# Editing a minibinder against a tRNA methyltransferase

The target is tRNA (cytidine(34)-2'-O)-methyltransferase from Betaproteobacteria.

Target sequence: MFNIILVSPEIPSNTGNIIRLCANTGSFLHLVKPISFDMDNAKLKRAGLDYHEWQPVRLHESLDNALDFIGISVDRCFAFTTKSENRFSDVKFCPGDVFIFGRETAGLSKQDIHFLKDKQLLKIPMLKTQRSLNLSNAVAVTVYEAWRQNDYDGSCINKQI

Starting binder: GEEARLRRRLRRVKRRKKRLYERMREAYMGGNPSPRRRREFREELARIERRQEELYEKLSEFSPKIPYPVRFLQ

Modelled complex:
């Protein structure tokens, strides 16, 4: 169970995929305004409505409001950017950790992450010639790595043979 | 008044949530805890989050400036 923050996501189908991912993995999803698409979008509603036992997706006026709601120590917040040299899998993740992702087109701005230390800026490794992962893929890879480190908490009652 | 009471309760709930996260961090940094302890953590967090959400909902009636998670509306 982790906290996913999307700062101003732009593409409804990416957000819809992430809603389903969070439902499947027991992670919490936080969306930060401004958001240009309607929350009534069919792709978004279809993904979220299939998992009604899930907590509602939370919409926040600012990143500060989202972090205040979550209430975890700021040193457990990690921003994902291609500009970092810190490989995400080298960090030990714990429940409640916050993973922050930016806009599909522009990513996170300096203003978005000014409160984070360099060691809290993380990168998903890719081949040198690649620019970036799709937002929903980046979130999925991050959640599953962190969840693997926590022995897939809550995924199965009987993991033993 | 009522708003001040609600804000005090919210601060207490947020402190409990922060302490819970600190306990979880300590447990997981020492190696993954037992499935029973992991379930107990999840259940405690769910109770705290439900209480926090109730307090935010009540506080939203006093000021539009209060940070407030919104549910999806119809």
């Amino acid at each position: 169970m982790f906290n996913i923050i999307l700062v101003s996501p732009e593409i409804p189908s990416n957000t819809g995929n992430i809603i389903r991912l969070c439902a499947n993995t027991g992670s919490f999803l936080h969306l930060v305004k401004p958001i240009s698409f309607d929350m009534d979008n069919a792709k978004l509603k279809r993904a979220g409505l299939d998992y009604h036992e899930w907590q509602p997706v939370r919409l926040h006026e600012s990143l500060d409001n989202a972090l205040d709601f979550i209430g975890i120590s700021v040193d457990r917040c990690f921003a994902f950017t291609t500009k970092s040299e810190n490989r995400f899998s080298d960090v030990k993740f714990c429940p409640g950790d916050v993973f922050i992702f930016g806009r599909e087109t522009a990513g996170l701005s300096k203003q978005d992450i000014h409160f984070l230390k360099d060691k809290q800026l993380l990168k998903i490794p890719m081949l040198k010639t690649q620019r970036s992962l799709n937002l929903s893929n980046a979130v999925a890879v991050t959640v599953y790595e962190a969840w693997r480190q926590n022995d897939y908490d809550g995924s199965c009652i009987n993991k033993q043979i | 008044g009522e708003e001040a009471r609600l804000r005090r309760r919210l601060r207490r709930v947020k402190r409990r949530k922060k302490r819970l996260y600190e306990r979880m961090r300590e447990a997981y940094m020492g190696g993954n805890p037992s499935p029973r302890r992991r379930r107990e953590f999840r259940e405690e967090l769910a109770r705290i989050e439900r209480r926090q959400e109730e307090l935010y909902e009540k506080l939203s009636e006093f000021s539009p400036k209060i940070p407030y998670p919104v549910r999806f509306l119809q």

Every structure and binding effect here comes from computation, not measurement.

## Trial 1: R38Q, P69T, F72Y

Problem: The starting binder is the first template, the best design so far. Its Arg38 forms salt bridges with target Asp151 and Asp153, Pro69 meets target Arg58, and Phe72 grazes target Met39 and Val57. What do R38Q, P69T and F72Y do?

Solution: Predicted affinity rises, and this becomes the template. Gln38 gives up the salt bridges, and Thr69 meets target Pro56. Tyr72 nestles among target Ile19, Met39, Leu44 and Val57, hydrogen-bonding to the Met39 backbone. Filling this hydrophobic patch may help, though no edit is isolated.

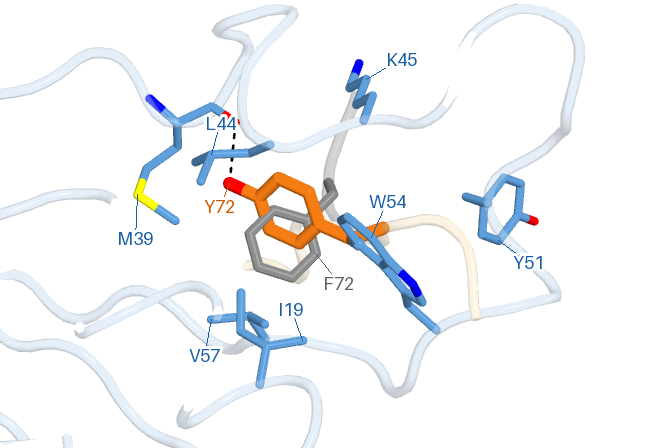
F72Y near target Ile19, Met39, Leu44 and Val57, with the old side chain gray, the new orange and the target blue. Throughout, dashed lines are the polar contacts of just the one model drawn; a bond that most other predictions lack is treated as absent in the text.

## Trial 2: Y21K, Y28W, Y68E, L73A

Problem: Binder Tyr21 lies against target Ile70, Ile72 and Gly96, and Tyr28 against target Cys94, Pro95 and Asn150. Tyr68 pairs with target Leu59, and Leu73 touches target Tyr51 and Trp54. How do these four edits fare?

Solution: Predicted affinity falls sharply, and no reliable pose emerges. Lysine at 21 and bulkier tryptophan at 28 may fit these largely nonpolar surfaces poorly.

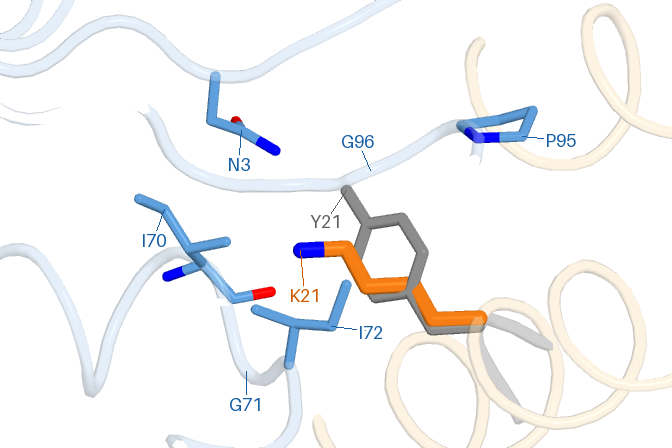
Y21K, overlaid on the template's pose, near target Ile70, Ile72 and Gly96.

## Trial 3: Q38S, R42A, L45R, V70K

Problem: Binder Gln38 touches target Asp153, with which Arg42 forms a salt bridge. Leu45 covers target Met1 and Phe28, and Val70 pairs backbones with target Val57. What follows from editing all four?

Solution: The result is a steep fall in predicted affinity. Ser38 hydrogen-bonds to target Asp153 and Arg45 to target Asn3, but Ala42 loses contact. The pose shifts and Lys70 pairs with target Leu59, suggesting that the binder's strand has slipped.

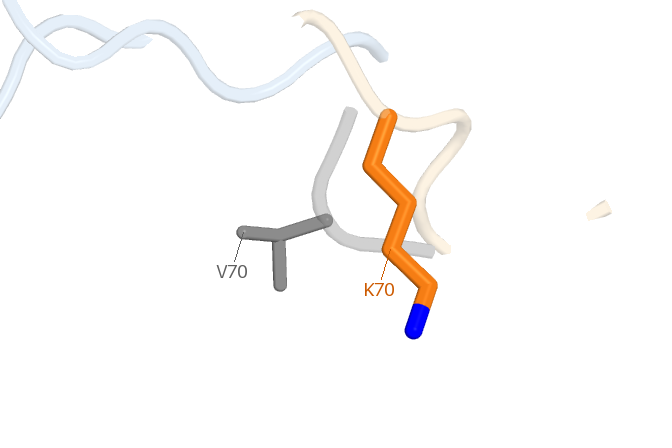
V70K, with no target residue close enough to draw.

## Trial 4: M24F, E49Y, Y72F

Problem: Binder Met24 touches target Pro95, Glu49 forms a salt bridge with target Arg58, and Tyr72 occupies the Met39 patch. Do these aromatic replacements help?

Solution: Predicted affinity falls sharply. Phe24 still meets target Pro95, Tyr49 trades the salt bridge for packing and a hydrogen bond to target Asn3, and Phe72 loses target Met39. The contacts do not single out a cause.

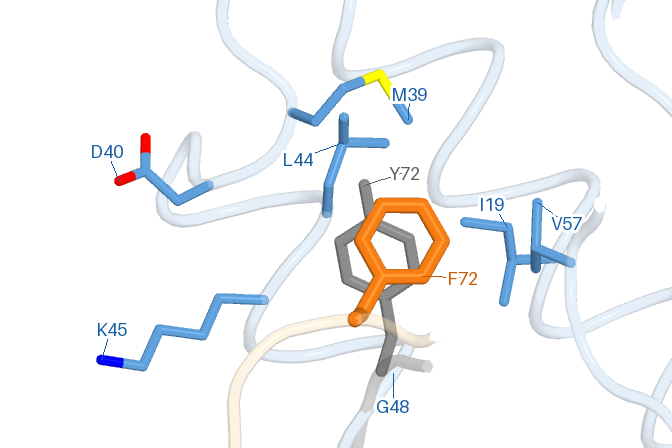
Y72F near target Ile19, Met39, Leu44 and Val57.

## Trial 5: F41L, Q52N, E53D, R71M

Problem: Binder Phe41 brushes target Met1, Gln52 hydrogen-bonds to the backbone of target Phe69, Glu53 pairs with target Arg58, and Arg71 touches target Tyr51. What do smaller side chains do?

Solution: Predicted affinity falls. Asp53 keeps the salt bridge and Met71 finds target Trp54, but Leu41 loses contact and Asn52 loses the hydrogen bond, perhaps through insufficient reach.

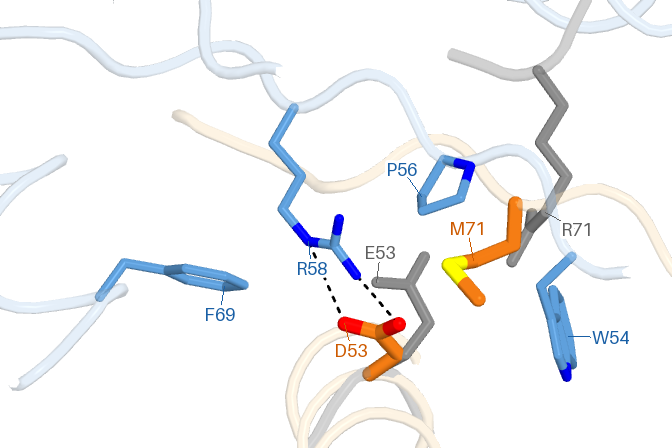
R71M and E53D near target Trp54, Pro56 and Arg58.

## Trial 6: Y28F, Q38R, R42K, Y72K

Problem: Binder Tyr28 sits by target Pro95, Gln38 and Arg42 by target Asp153, and Tyr72 by target Met39. How does this more positively charged variant compare?

Solution: It shows a large fall in predicted affinity. Arg38 gains a salt bridge to target Asp153 while Lys42 loses one, and Phe28 leaves target Cys94 and Asn150. The pose shifts and Lys72 has no stable partner, probably because charge suits the hydrophobic patch badly.

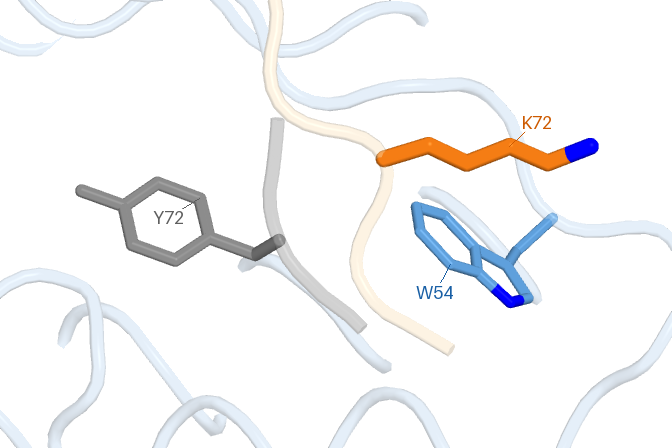
Y72K with target Trp54.

## Trial 7: Y21R, R25T, Q52D, R71K

Problem: Binder Tyr21 rests on target Ile70 and Ile72, Arg25 pairs with target Asp75, Gln52 bonds to target Phe69, and Arg71 meets target Tyr51. What happens when all four change?

Solution: Predicted affinity falls steeply, with no dependable pose. Removing the ring at 21 and the salt bridge at 25 plausibly loosens the binder's first helix.

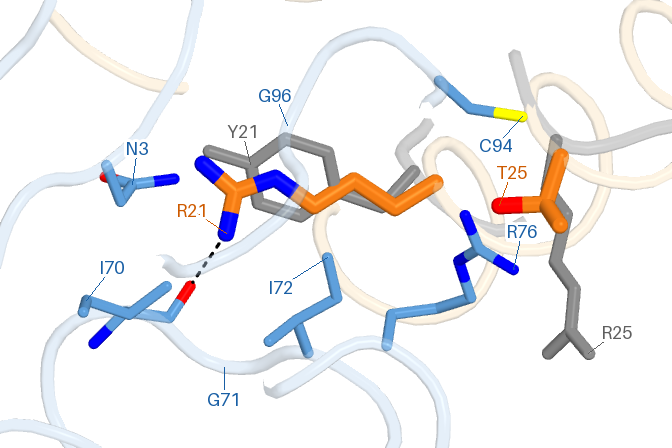
Y21R and R25T near target Ile70, Ile72 and Arg76.

## Trial 8: K17A, M24L, R42I, T69N

Problem: Binder Lys17 hydrogen-bonds to the backbone of target Phe69 and Ile70. Met24, Arg42 and Thr69 contact target Pro95, Asp153 and Pro56, respectively. What is the combined effect of these edits?

Solution: A large fall in predicted affinity leaves the binder's placement uncertain. Alanine and isoleucine cannot supply the polar bonds of Lys17 and Arg42, which may contribute.

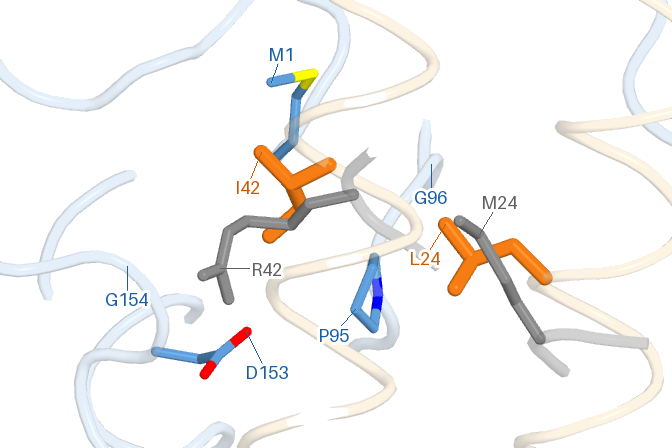
R42I and M24L near target Met1, Pro95 and Asp153.

## Trial 9: M24L, R42H, Y72L

Problem: Binder Met24 touches target Pro95, Arg42 pairs with target Asp153, and Tyr72 covers the Met39 patch. Can leucines and a histidine stand in?

Solution: Predicted affinity falls sharply and the pose shifts. Leu24 keeps its contact, but His42 lacks the salt bridge and Leu72 only skims target Met39 and Trp54. Either loss could matter.

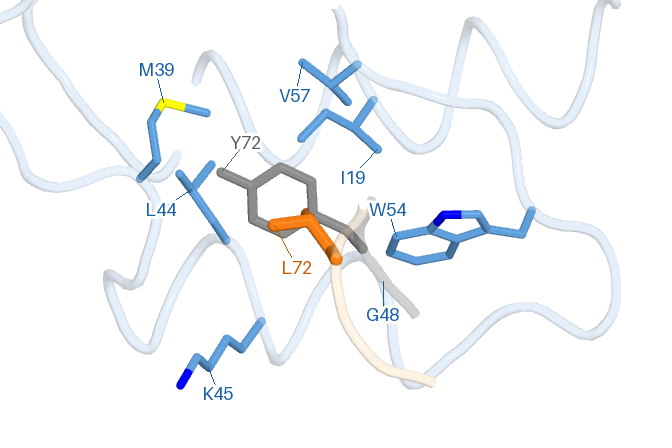
Y72L near target Met39, Leu44 and Trp54.

## Trial 10: K14Q, Q38A, Y72W, L73V

Problem: Binder Lys14 forms a salt bridge with target Asp68. Gln38 meets target Asp153, Tyr72 target Met39, and Leu73 target Trp54. Where do these edits lead?

Solution: Predicted affinity is about unchanged, and the template stays. Gln14, Ala38 and Val73 make only faint contacts, while Trp72 lies against target Leu44, Lys45, Gly48 and Leu49. Either the large ring compensates or the lost contacts matter little.

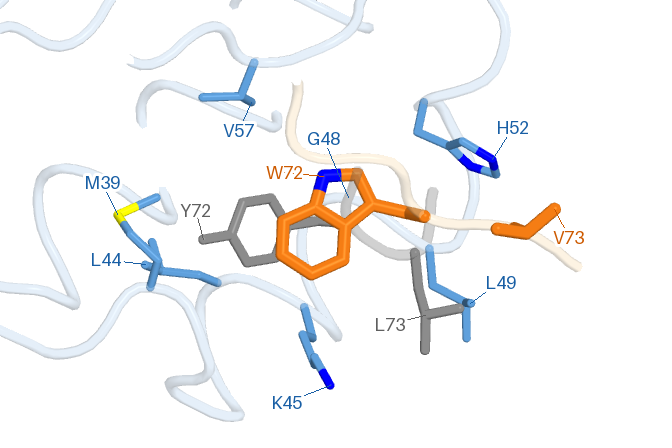
Y72W and L73V near target Leu44, Lys45 and Leu49.

## Trial 11: R12E, L45F, E49Q, Y68E

Problem: Binder Arg12 has no lasting partner, Leu45 covers target Met1 and Phe28, Glu49 pairs with target Arg58, and Tyr68 bonds to the backbone of target Leu59. What do these replacements bring?

Solution: Predicted affinity rises, making this the new template. Phe45 keeps both partners, Gln49 touches target Phe28 without the salt bridge, Glu68 preserves the backbone pairing, and Glu12 stays unengaged. A ring at 45 may cover the nonpolar surface better, but the contacts do not clearly explain the gain.

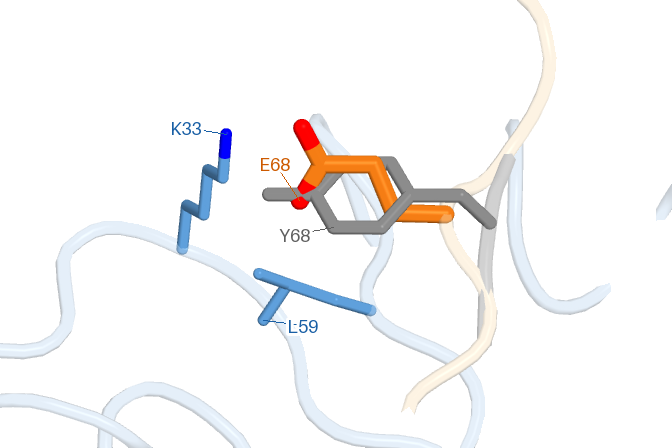
Y68E near target Lys33 and Leu59.

## Trial 12: N32H, Q49F, V70I

Problem: Binder Asn32 hydrogen-bonds to target Lys92, Asp151 and the Gln149 backbone. Gln49 touches target Phe28, and Val70 target Met39 and Val57. What do larger side chains do?

Solution: Predicted affinity falls. Phe49 moves to target Arg58 and Phe69, and Ile70 adds target Leu59. His32 stays in contact but loses all three hydrogen bonds, a likely cost.

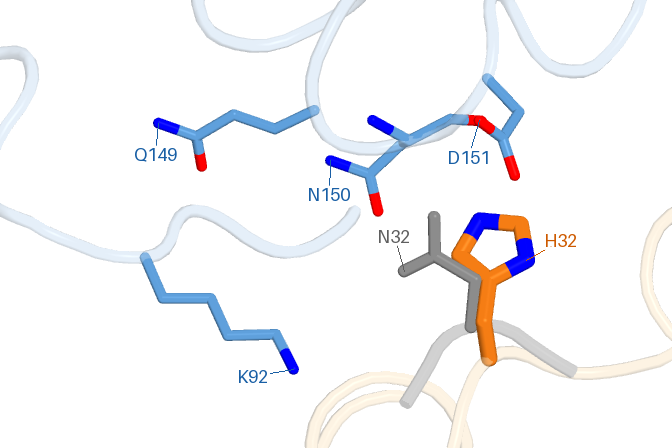
N32H near target Lys92, Gln149 and Asp151.

## Trial 13: K14Y, Y72F, L73Y

Problem: Binder Lys14 pairs with target Asp68, Tyr72 bonds to target Met39, and Leu73 now touches target His52. How does this trio fare?

Solution: Predicted affinity holds roughly steady, so the template stays. Tyr14 hydrogen-bonds to the backbone of target Asp68 and Phe69, Tyr73 meets target Trp54, and Phe72 remains in the hydrophobic patch. The hydroxyl at 72 therefore seems dispensable in this combination.

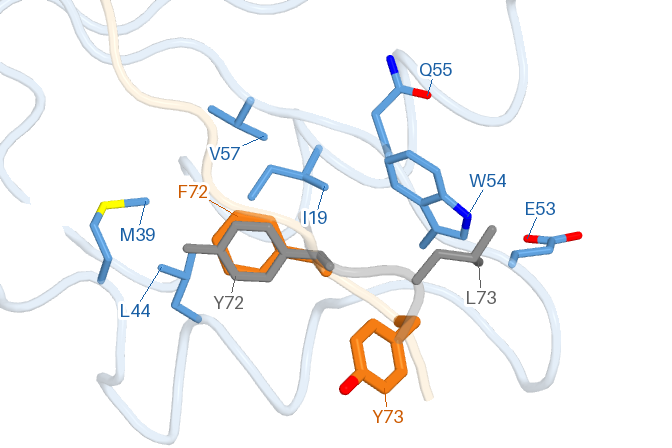
Y72F and L73Y near target Met39, Trp54 and Val57.

## Trial 14: R25K, N32M, R42A, R71H

Problem: Binder Arg25 and Arg42 form salt bridges with target Asp75 and Asp153, respectively. Asn32 bonds to target Lys92, Gln149 and Asp151, while Arg71 has no regular partner. What follows from these edits?

Solution: Predicted affinity falls. Both salt bridges and the hydrogen bonds at 32 disappear. Contacts from Met32 to target Asn150 and His71 to target Pro56 apparently cannot compensate.

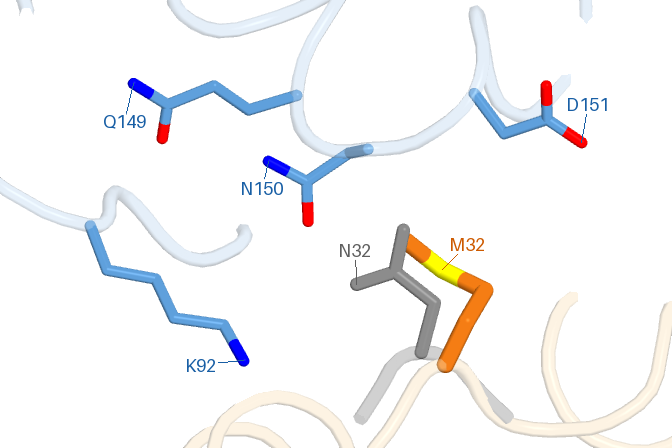
N32M near target Lys92, Asn150 and Asp151.

## Trial 15: Y28S, N32E, E53M, L73K

Problem: Binder Tyr28 covers target Cys94 and Pro95, and Asn32 bonds to target Asp151. Glu53 touches target Arg58, and Leu73 target His52. How does this variant compare?

Solution: The fall in predicted affinity is large. Met53 adds target Phe69 and Lys73 meets target Trp54. Ser28 hydrogen-bonds to target Asn150 but loses the ring's packing, and Glu32 sits near the like charge of target Asp151. Both probably hurt.

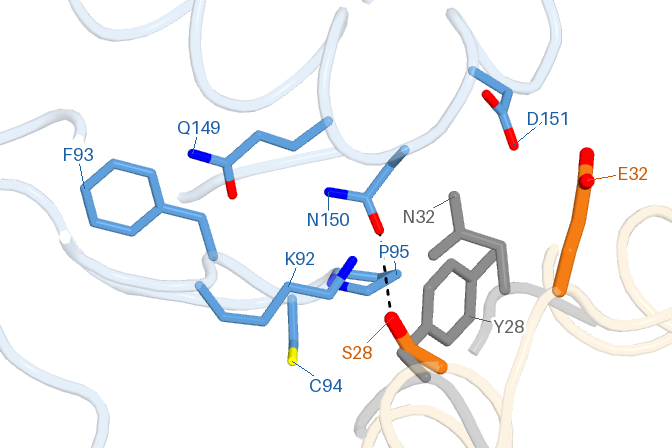
Y28S and N32E near target Pro95, Asn150 and Asp151.

## Trial 16: R42Q, F45K, Y72F, L73Y

Problem: Binder Arg42 pairs with target Asp153, and Phe45 covers target Met1 and Phe28. Tyr72 and Leu73 contact target Met39 and His52, respectively. What do these edits produce?

Solution: Predicted affinity falls steeply, and the binder docks differently. Lys45 takes over target Asp153, Gln42 meets target Pro95, and Phe72 and Tyr73 lose contact. Those last two were tolerated in trial 13, which points toward R42Q, F45K or both.

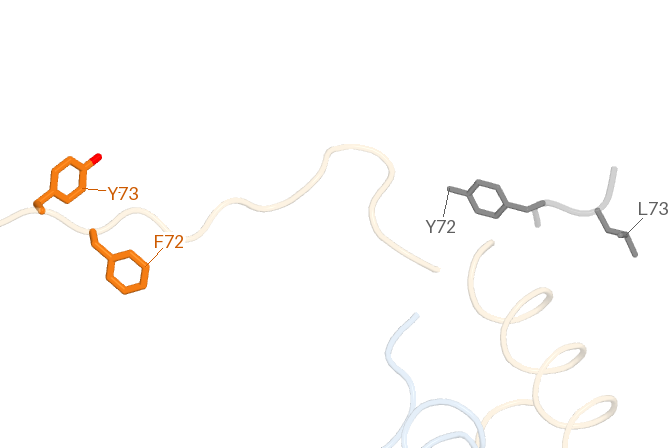
Y72F and L73Y, with no target residue near enough to draw.

## Trial 17: Y21S, Q49L, T69M, L73F

Problem: Binder Tyr21 spans target Ile70, Gly71, Ile72 and Gly96. Gln49 touches target Phe28, Thr69 hydrogen-bonds to target Arg58, and Leu73 meets target His52. What is the effect of replacing them?

Solution: Predicted affinity falls. Leu49 keeps its partner, Met69 loses the hydrogen bond, and Phe73 meets target Trp54. Ser21 scarcely reaches target Ile72, and neighboring Lys17 and Arg25 each lose a bond, suggesting that the ring helps seat this helix.

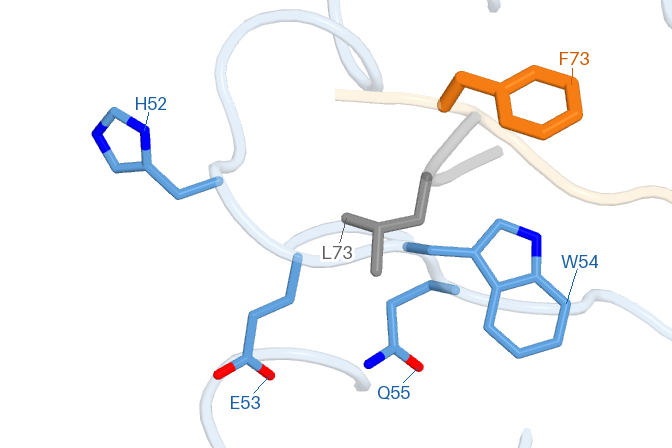
L73F near target His52 and Trp54.

## Trial 18: F45Y, P67E, E68K

Problem: Binder Phe45 covers target Met1 and Phe28, Pro67 touches target His60, and Glu68 pairs with target Leu59. What do these three edits do?

Solution: Predicted affinity is essentially level, and the template stays. Tyr45 adds a hydrogen bond to target Asn3, Glu67 bonds to target Arg58, His60, Glu61 and Asn65, and Lys68 keeps the backbone pairing. The new bonds may merely replace bonds to water.

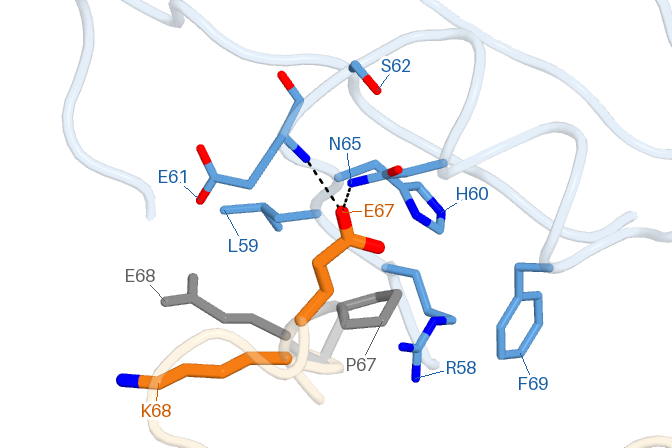
P67E and E68K near target Leu59, His60 and Asn65.

## Trial 19: Y21N, Y28I, F45I, Q52L

Problem: Binder Tyr21, Tyr28 and Phe45 rest on target Ile72, Pro95 and Phe28, respectively, and Gln52 bonds to target Phe69. How do these substitutions fare?

Solution: Predicted affinity falls sharply, and no convincing pose is found. Losing three rings and a hydrogen bond probably removes too much of the interface.

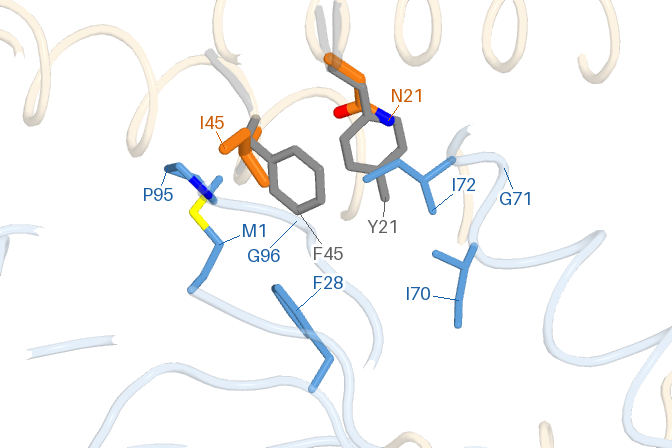
Y21N and F45I, overlaid on the template's pose, near target Met1, Phe28 and Ile72.

## What the predictions favor

The best design comes from trial 11. It carries R12E, R38Q, L45F, E49Q, Y68E, P69T and F72Y, with a confidently modelled interface and higher predicted affinity than the start.

Final binder: GEEARLRRRLREVKRRKKRLYERMREAYMGGNPSPRRQREFREEFARIQRRQEELYEKLSEFSPKIPETVRYLQ

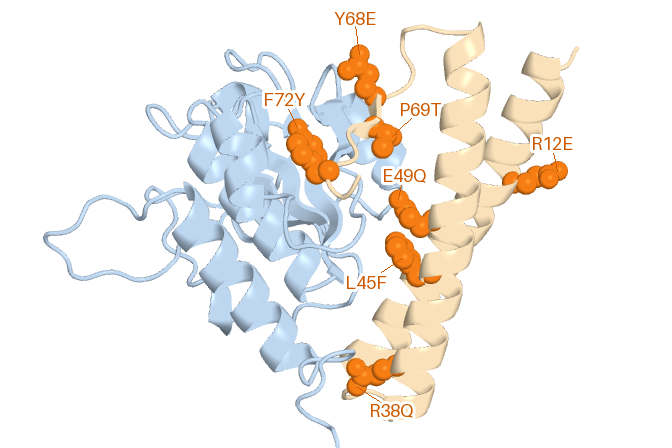
The final complex, with the target pale blue, the binder pale orange and the changed side chains as orange spheres.

Because edits always come in groups, each preference is an inference. The predictions favor binder Tyr21 against target Ile70 and Ile72, and Tyr28 against target Cys94 and Pro95. They also favor an aromatic ring at binder position 45, over target Met1 and Phe28, and another at 72, in or beside the Met39 and Leu44 patch.

Around these rings, they favor well-placed polar groups: binder Asn32 for target Lys92, Gln149 and Asp151, Arg25 for target Asp75, Arg42 for target Asp153, and Lys17 and Gln52 for the backbone of target Phe69. The binder's strand at 68 to 70 should stay paired with target Val57 and Leu59, while binder positions 14, 38, 68 and 73 appear more tolerant.

The predictions argue against small or charged replacements for the four rings, an acid at binder position 32, and giving up Arg42. Extra hydrogen bonds alone do not guarantee higher predicted affinity.